The target is an Na+-translocating membrane potential-generating system MpsC domain-containing protein from unclassified Bacillota.

Target sequence: MMRTKGQIEAEISQAILKFEKEHIGRGPEEIRAFVVADMIVVRERGVLTPAEIHLAATSDGKELIKQFRACLVQNSRMLLTSMIREITGRETVALHSDVCTSSGERVLVFCLDDDVDVLGERGKK

Starting nanobody, numbered sequentially along the chain: QVQLQESGGGLVQAGGSLRLSCAASAALSSLIVIGWYRQAPGKERAAAAAALGNTLERAADSVKGRFTISRDNAKNTVYLQMNSLKPEDTAVYYCAADFPTDPDELYWGQGTQVTVSS

Here is the predicted structure of the unmutated complex.
Amino acid sequence: MMRTKGQIEAEISQAILKFEKEHIGRGPEEIRAFVVADMIVVRERGVLTPAEIHLAATSDGKELIKQFRACLVQNSRMLLTSMIREITGRETVALHSDVCTSSGERVLVFCLDDDVDVLGERGKK
Amino acid sequence: QVQLQESGGGLVQAGGSLRLSCAASAALSSLIVIGWYRQAPGKERAAAAAALGNTLERAADSVKGRFTISRDNAKNTVYLQMNSLKPEDTAVYYCAADFPTDPDELYWGQGTQVTVSS
Repeated sequence: MMRTKGQIEAEISQAILKFEKEHIGRGPEEIRAFVVADMIVVRERGVLTPAEIHLAATSDGKELIKQFRACLVQNSRMLLTSMIREITGRETVALHSDVCTSSGERVLVFCLDDDVDVLGERGKK
Repeated sequence: QVQLQESGGGLVQAGGSLRLSCAASAALSSLIVIGWYRQAPGKERAAAAAALGNTLERAADSVKGRFTISRDNAKNTVYLQMNSLKPEDTAVYYCAADFPTDPDELYWGQGTQVTVSS
């Protein structure tokens, strides 16, 4: 059963939110996923905990936060890409991430082996 | 309200070791982030080591390889193991944490003095 772009994006957002809660103990204030052909962009707001916000006040603390968040993604690559495969049927050939310690935003980019199949694309009626 | 209490500070010779403790009044399994901070005389409070959840930990570059954060969930206690201590490690050491049950609050201990003699 083929799903709309919006349905796939919602499933991705929910899977990433669950991952955040299970591995960090807290979800972002807002999460949105965007499917763009063979790429998935996940944008999260409000990802920093109060302790991380306090750490971000110093350059050493900012570096610690970036290292934590990068290691989390690296250590969880297989789990994250497995969730994307289950939702989209596509393999991830590259995964990029970054956290902005001043804004408290994070981006994840999954680069896939092919376009995501979506219902209703290109006017099929 | 969650309370954090540090202990284990004291006077130690350069090259020695010390283990600080941070006792929590709430379960450690509910910790999101815990950090050890230090403030030397005349300086701003700076992070020394931090842990995210139960799995990730990092020490600041200035103490990398010498300080390790750990926990004992049965005792609701977080530790800072400090090895190869140097006089520049002399400071008041604080623990700070947030908890999922009150995720908008950062809780601080009172601090424990560590003095490293040359």

All structures and binding effects described here are inferred by computation rather than measured.

## Trial 1: E105P

Binder E105, in CDR3, only grazes target P50. For the swap E105P, the predicted call is worse binding than the starting design.

The variant has no reliable pose. Since the glutamate makes so little contact, the cost may come from proline restricting the loop's backbone. The starting sequence remains the working design.

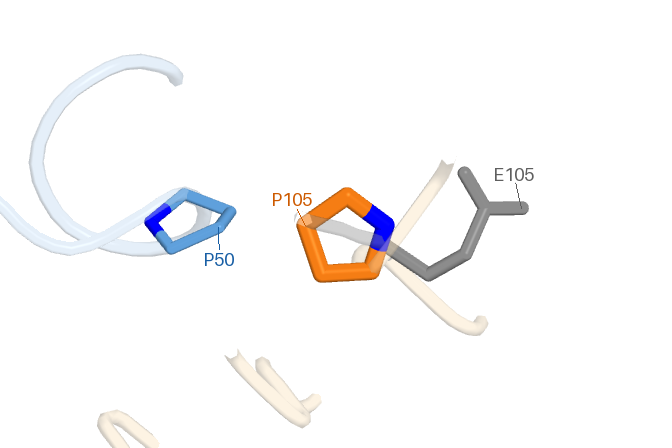
E105P laid onto the earlier design's pose near target P50, with the old side chain gray, the new one orange and the target blue. Throughout, dashed lines are the polar contacts of just the one model drawn; the discussion ignores those that don't recur across predictions.

## Trial 2: V33G

Binder V33, in CDR1, rests against target T49, A51 and E52. Relative to the working design, V33G is predicted to disfavor complex formation.

The binder can no longer be placed with confidence. Glycine has no side chain, so it probably leaves a gap while also loosening the backbone. V33 stays.

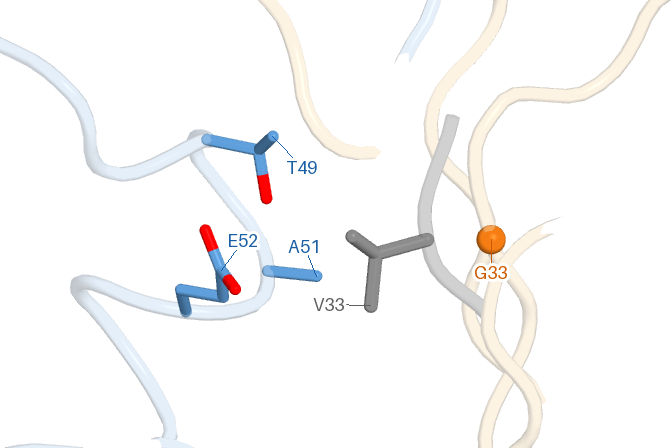
V33G with target T49, A51 and E52.

## Trial 3: D98T/P100K

In CDR3, binder D98 hydrogen-bonds to target T49 and the backbone of A51, and lies against P50 and A51. Binder P100 just brushes target G25. Carrying D98T/P100K, the modelled complex appears far more stable than that of the working design.

T98 keeps the backbone hydrogen bond and rests on target T49, while K100 settles against target G25. Elsewhere, binder L56 reaches target C71, and binder S62 hydrogen-bonds to target D60. The long, flexible lysine may help CDR3 meet the target loop, but neither swap can be credited alone. Both enter the working design.

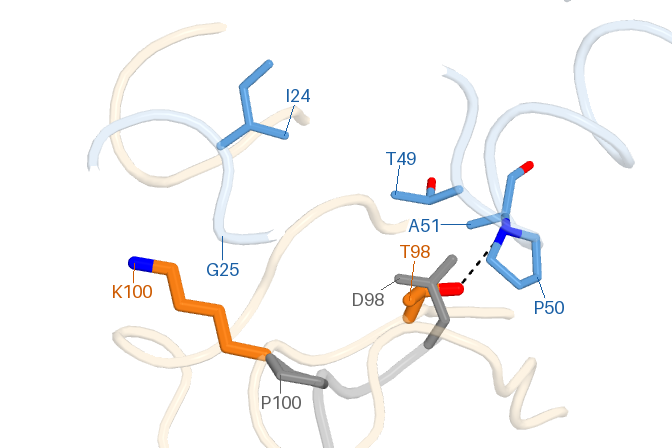
D98T/P100K with target I24, G25, T49, P50 and A51.

## Trial 4: G53R

Binder G53, in CDR2, has no lasting contact with the target. G53R counts as a loss for predicted binding.

The arginine hydrogen-bonds to the backbone of target H23 and I24 and leans on I24. Binder Y37 also gains target T58, and binder T98 gains target P50. These added contacts do not explain the result; perhaps the loop needs glycine's backbone freedom. The swap is dropped.

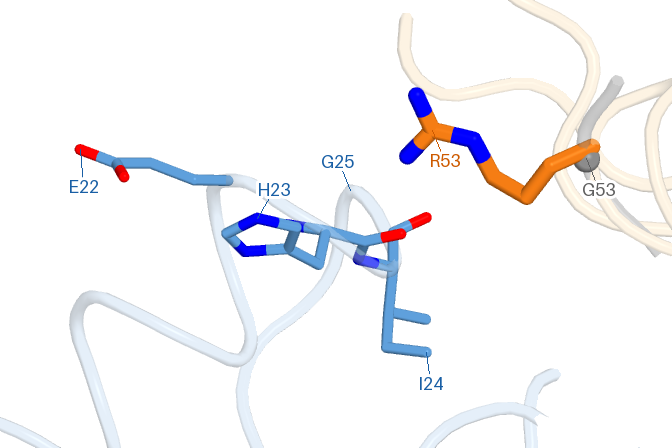
G53R with target E22, H23, I24 and G25.

## Trial 5: V33G/A97M

Binder V33 now sits against target A51 and E52, while binder A97, in CDR3, scarcely reaches target A51. V33G/A97M is worth examining because it greatly impairs predicted binding.

No dependable pose emerges. V33G is already unfavorable alone in trial 2, so lost valine packing is a likely contributor. Methionine may add crowding, but its share is unknown. Neither swap is kept.

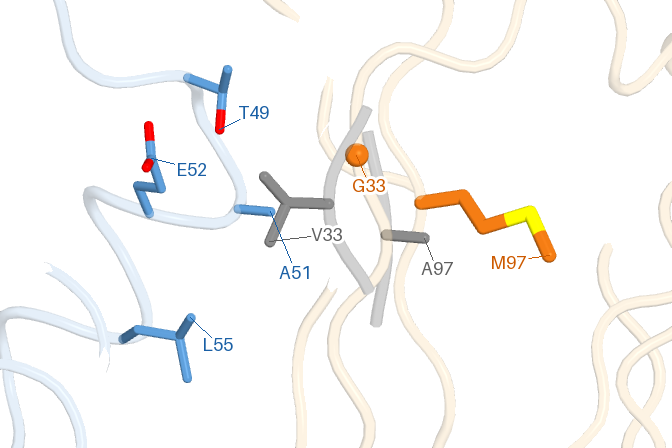
V33G/A97M with target T49, A51, E52 and L55.

## Trial 6: P103G/L106H

In CDR3, binder P103 touches target R26, and binder L106 covers target P50, A51 and H54. If the binder acquires P103G/L106H, the complex is expected to be less stable.

G103 makes no steady contact, whereas H106 keeps leucine's partners. Binder V33 and T98 gain packing, but binder I32, L56 and R58 part from target G25, F68 and L64, respectively. Glycine may slacken the loop, and polar histidine may suit the largely nonpolar patch less well than leucine. Both swaps are set aside.

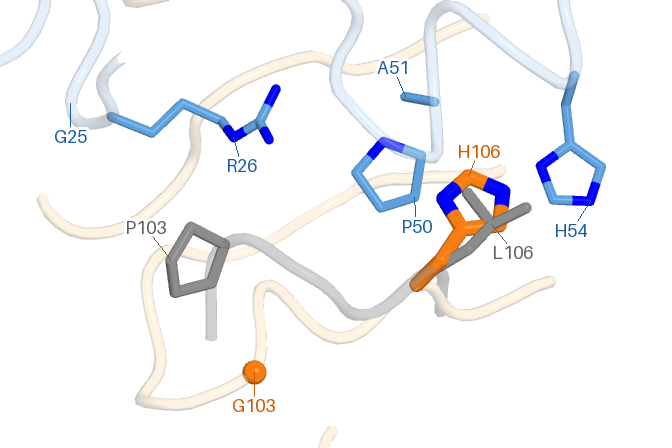
P103G/L106H with target G25, R26, P50, A51 and H54.

## Trial 7: L56D/T98I

Binder L56, in CDR2, lies against target F68 and C71. Binder T98 touches target T49 and hydrogen-bonds to the backbone of target A51. For L56D/T98I, the predicted call is far worse binding.

With no trustworthy pose, the reasoning rests on chemistry. Aspartate would put a charge against a hydrophobic surface, and isoleucine has no hydroxyl for hydrogen bonding. Either could account for the loss, and the working design is unchanged.

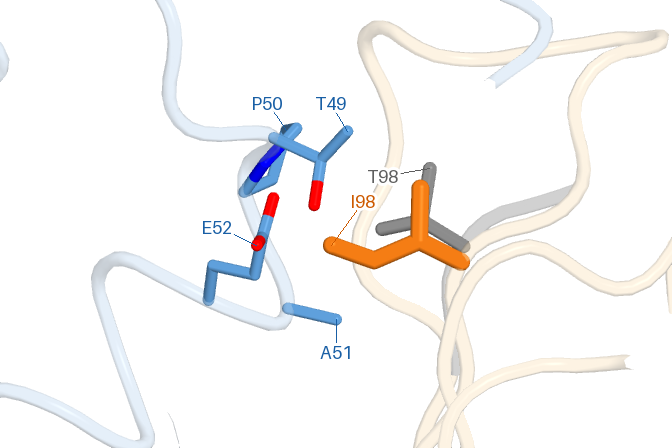
T98I, with the variant laid onto the earlier design's pose, beside target T49, P50, A51 and E52.

## Trial 8: P103Y/E105F

Binder P103 rests on target R26, and binder E105 skims target P50. Relative to the working design, P103Y/E105F is predicted to strongly disfavor complex formation.

The aromatic rings find no new partners: Y103 still meets R26, and F105 hardly reaches P50. Meanwhile, binder D104 loses its salt bridge to target R26, and binder I32 loses target T49. Bulky neighbors on both sides plausibly pull D104 out of position. The pair is discarded.

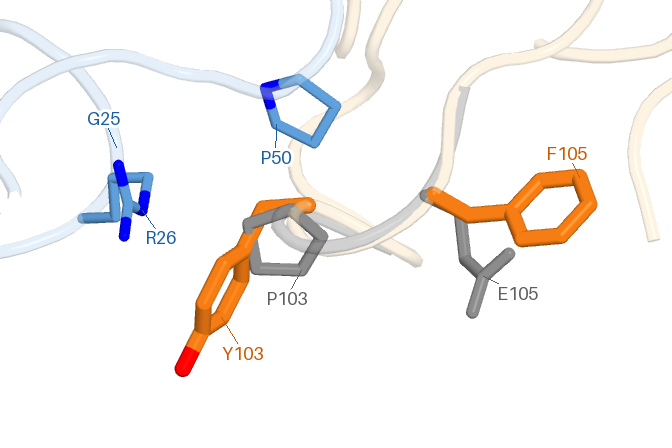
P103Y/E105F with target G25, R26 and P50.

## Trial 9: T98V/P103Y

Binder T98 contacts target T49 and bonds to the backbone of target A51, while binder P103 lies against target R26. Carrying T98V/P103Y, the modelled complex appears far less stable.

The variant's pose is uncertain. Valine resembles threonine in shape but has a methyl in place of the hydroxyl, so the hydrogen bond is probably lost. However, P103Y also belongs to the unfavorable pair in trial 8 and may share the blame. Neither is carried forward.

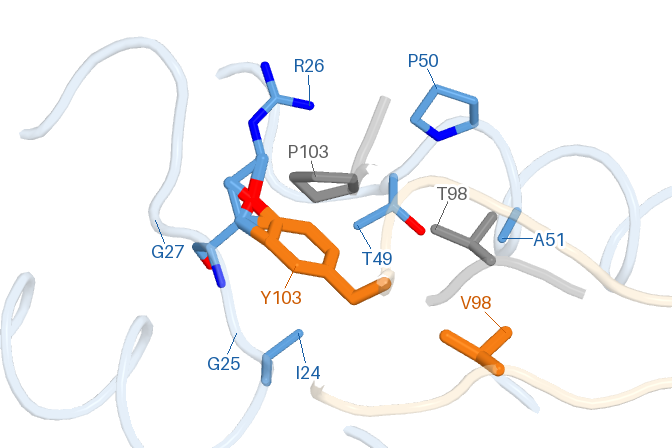
T98V/P103Y with target I24, G25, R26, G27, T49, P50 and A51.

## Trial 10: L56I

Binder L56 sits on target F68 and C71, along a helix. L56I counts as roughly neutral for predicted binding.

Isoleucine keeps both partners and adds target L72. Binder T98 gains target P50, while binder R58 loses target L64. The patch seems to accept either of these equally sized hydrophobic side chains. With no clear gain, L56 stays.

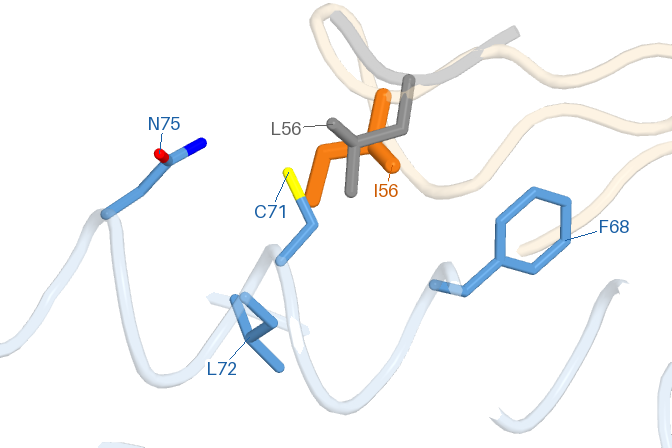
L56I with target F68, C71, L72 and N75.

## Trial 11: R58T

Binder R58, in CDR2, stretches across target L64 and F68. R58T deserves attention because it sharply weakens predicted binding.

Threonine retains only L64. Binder I32 also loses target G25, and the hydrogen bond from binder S62 to target D60 disappears. Arginine probably serves here as a long packing surface, which a short, branched side chain cannot replace. R58 is retained.

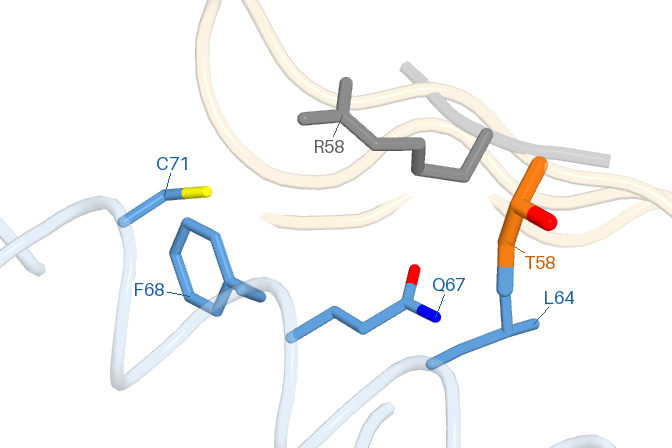
R58T with target L64, Q67, F68 and C71.

## Trial 12: L52W/T98A

Binder L52, in CDR2, touches target F68, and binder T98 engages target T49 and the A51 backbone. If the binder acquires L52W/T98A, the complex is expected to be far less stable.

W52 hydrogen-bonds to target E52 and spreads over target L55, L64, I65 and F68. Yet binder A50 and R58 both lose F68, and binder V33 loses target E52. A98 lacks the hydrogen bond and only grazes target A51. Tryptophan may gain its contacts by displacing its neighbors, though that cost cannot be separated from the lost bond. Both swaps are rejected.

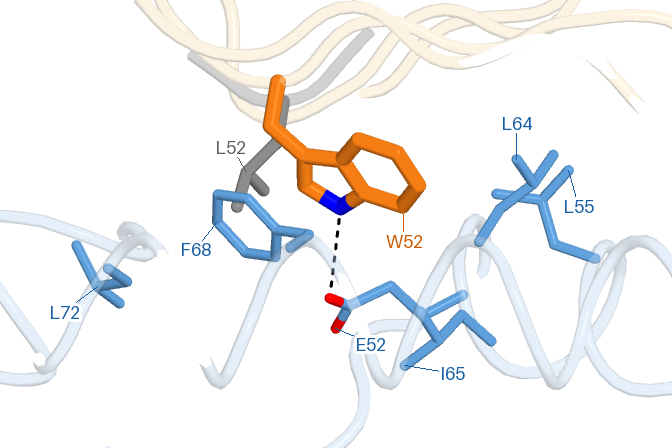
L52W with target E52, L55, L64, I65, F68 and L72.

## Trial 13: V33Y/E105R

Binder V33 fits against target A51 and E52, and binder E105 makes glancing contact with target P50. For V33Y/E105R, the predicted call is far worse binding.

Y33 keeps only A51, and R105 remains peripheral. Binder P103 gains target G25, but binder I32 loses target G25 and T49, and binder A50 loses target L55. Tyrosine may be too large for the valine's space, although the charge reversal at 105 could also matter. The working design stands.

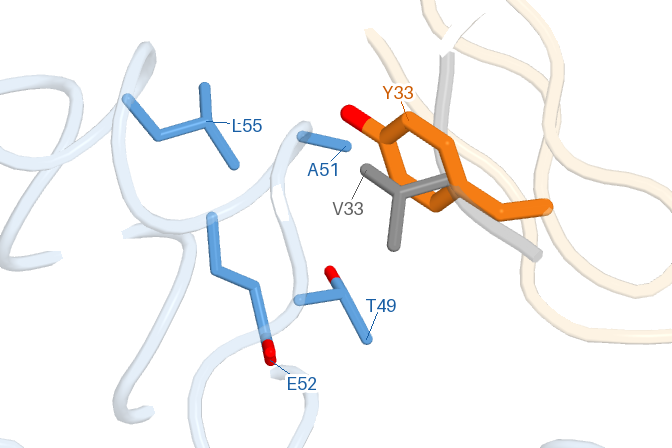
V33Y with target T49, A51, E52 and L55.

## Trial 14: D104L

Binder D104, in CDR3, forms a salt bridge with target R26. Relative to the working design, D104L is predicted to heavily disfavor complex formation.

Leucine merely brushes target R26 and P50, and has no charge to pair with arginine. Because this swap comes alone, it gives clearer support than trial 8 to the inference that the salt bridge matters. It is not adopted.

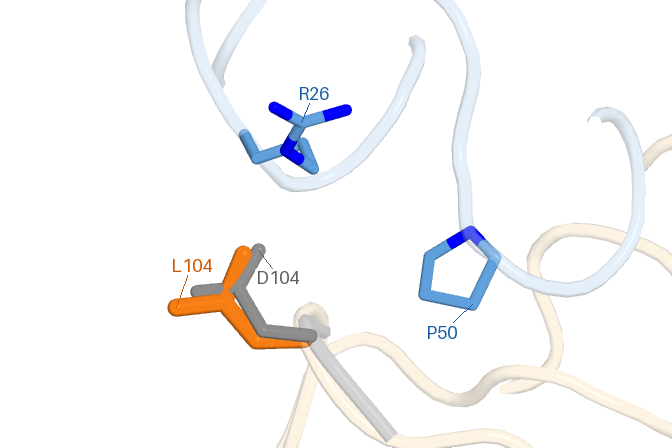
D104L with target R26 and P50.

## Trial 15: T98D/D104E

Binder T98 rests on target T49 and bonds to the backbone of target A51, while binder D104 pairs with target R26. Carrying T98D/D104E, the modelled complex appears more stable.

The restored D98 hydrogen-bonds to both T49 and the A51 backbone, and lies against A51. E104 preserves the salt bridge, though binder I32 loses target T49. The added hydrogen bond, glutamate's longer reach, or both may explain the gain. Both swaps are adopted, so the working design now differs from the start by P100K/D104E.

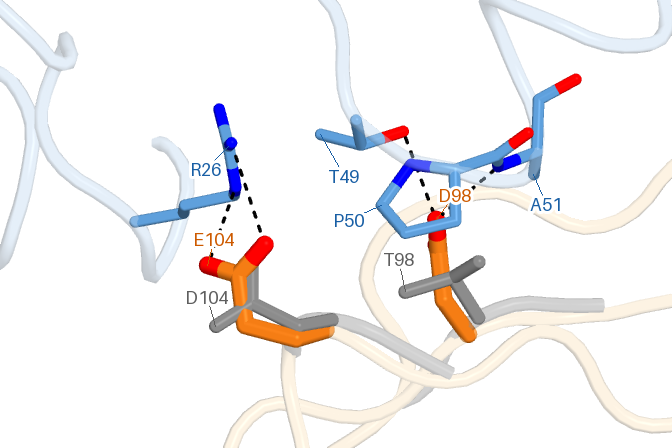
T98D/D104E with target R26, T49, P50 and A51.

## Trial 16: A51I/D98I

The binder's own A51, in CDR2, scarcely meets target F68. Binder D98 hydrogen-bonds to target T49 and the backbone of target A51. A51I/D98I counts as a large loss for predicted binding.

I51 has no steady contact, and I98 presses on target A51, E52 and L55 without hydrogen bonds. The pose shifts: binder I32, A47 and A50 find new partners, while binder V33 loses target A51 and E52, and binder Y37 loses target H54. The polar bonds at 98 may hold the binder in register, although A51I could contribute to the shift. Neither swap is kept.

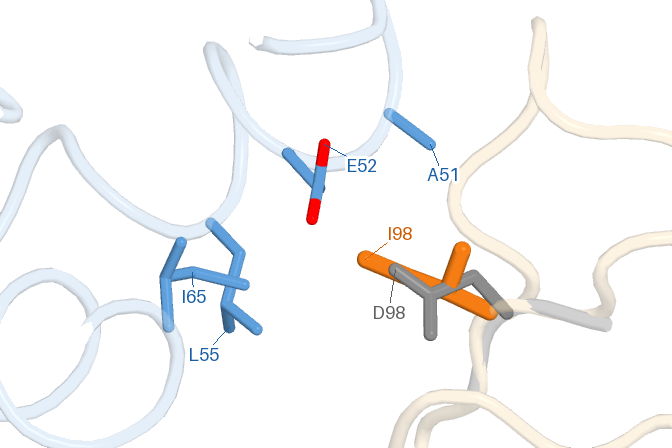
D98I, with the old binder laid onto the new pose, beside target A51, E52, L55 and I65.

## Trial 17: L52M

Binder L52 lies against target F68. L52M is worth examining because it improves predicted binding.

Methionine keeps F68 and also reaches target I24. Binder I32 regains target T49 and framework R45 hydrogen-bonds to target H54, while binder L56 gives up a contact with target L72. A flexible, unbranched side chain probably spans the two hydrophobic residues without crowding its neighbors. The swap joins the working design.

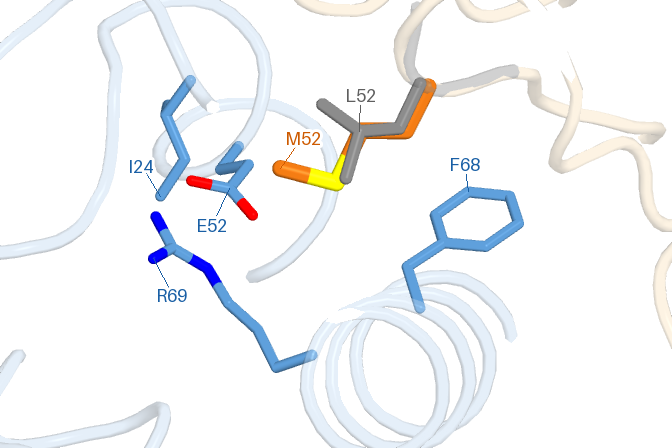
L52M with target I24, E52, F68 and R69.

## The resulting design

The best design carries L52M/P100K/D104E. It is predicted to bind far better than the start, and its interface is modelled with confidence.

Final sequence: QVQLQESGGGLVQAGGSLRLSCAASAALSSLIVIGWYRQAPGKERAAAAAAMGNTLERAADSVKGRFTISRDNAKNTVYLQMNSLKPEDTAVYYCAADFKTDPEELYWGQGTQVTVSS

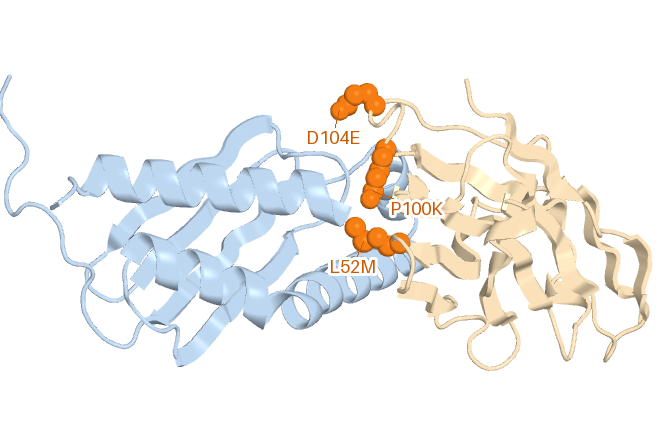
The whole final complex, with the target pale blue, the binder pale orange and the side chains of L52M/P100K/D104E as orange spheres.

## What the target asks of a binder

The predictions favor two polar anchors in CDR3. Binder position 98 calls for a side chain that hydrogen-bonds to the backbone of target A51: threonine serves, and aspartate also bonds to target T49. Every variant with a nonpolar residue there fares far worse, although each carries a second swap. Binder position 104 calls for an acid to pair with target R26. Around these anchors, the best design places K100 on target G25, P103 on target R26, and L106 on target P50, A51 and H54, though none of the three is tested alone.

Around target F68, the predictions favor close packing from CDR2, with methionine at binder position 52, leucine or isoleucine at 56, and the long arginine at 58. In CDR1, they favor a compact valine at 33 against target A51 and E52.

They argue against glycine at binder position 33, arginine at 53, threonine at 58, leucine at 104 and proline at 105. Paired swaps also cast doubt on large aromatics at 33, 52, 103 and 105, and on an acid at 56. Added contacts alone do not ensure better predicted binding, so a new side chain is most promising when it leaves the polar anchors and neighboring packing in place.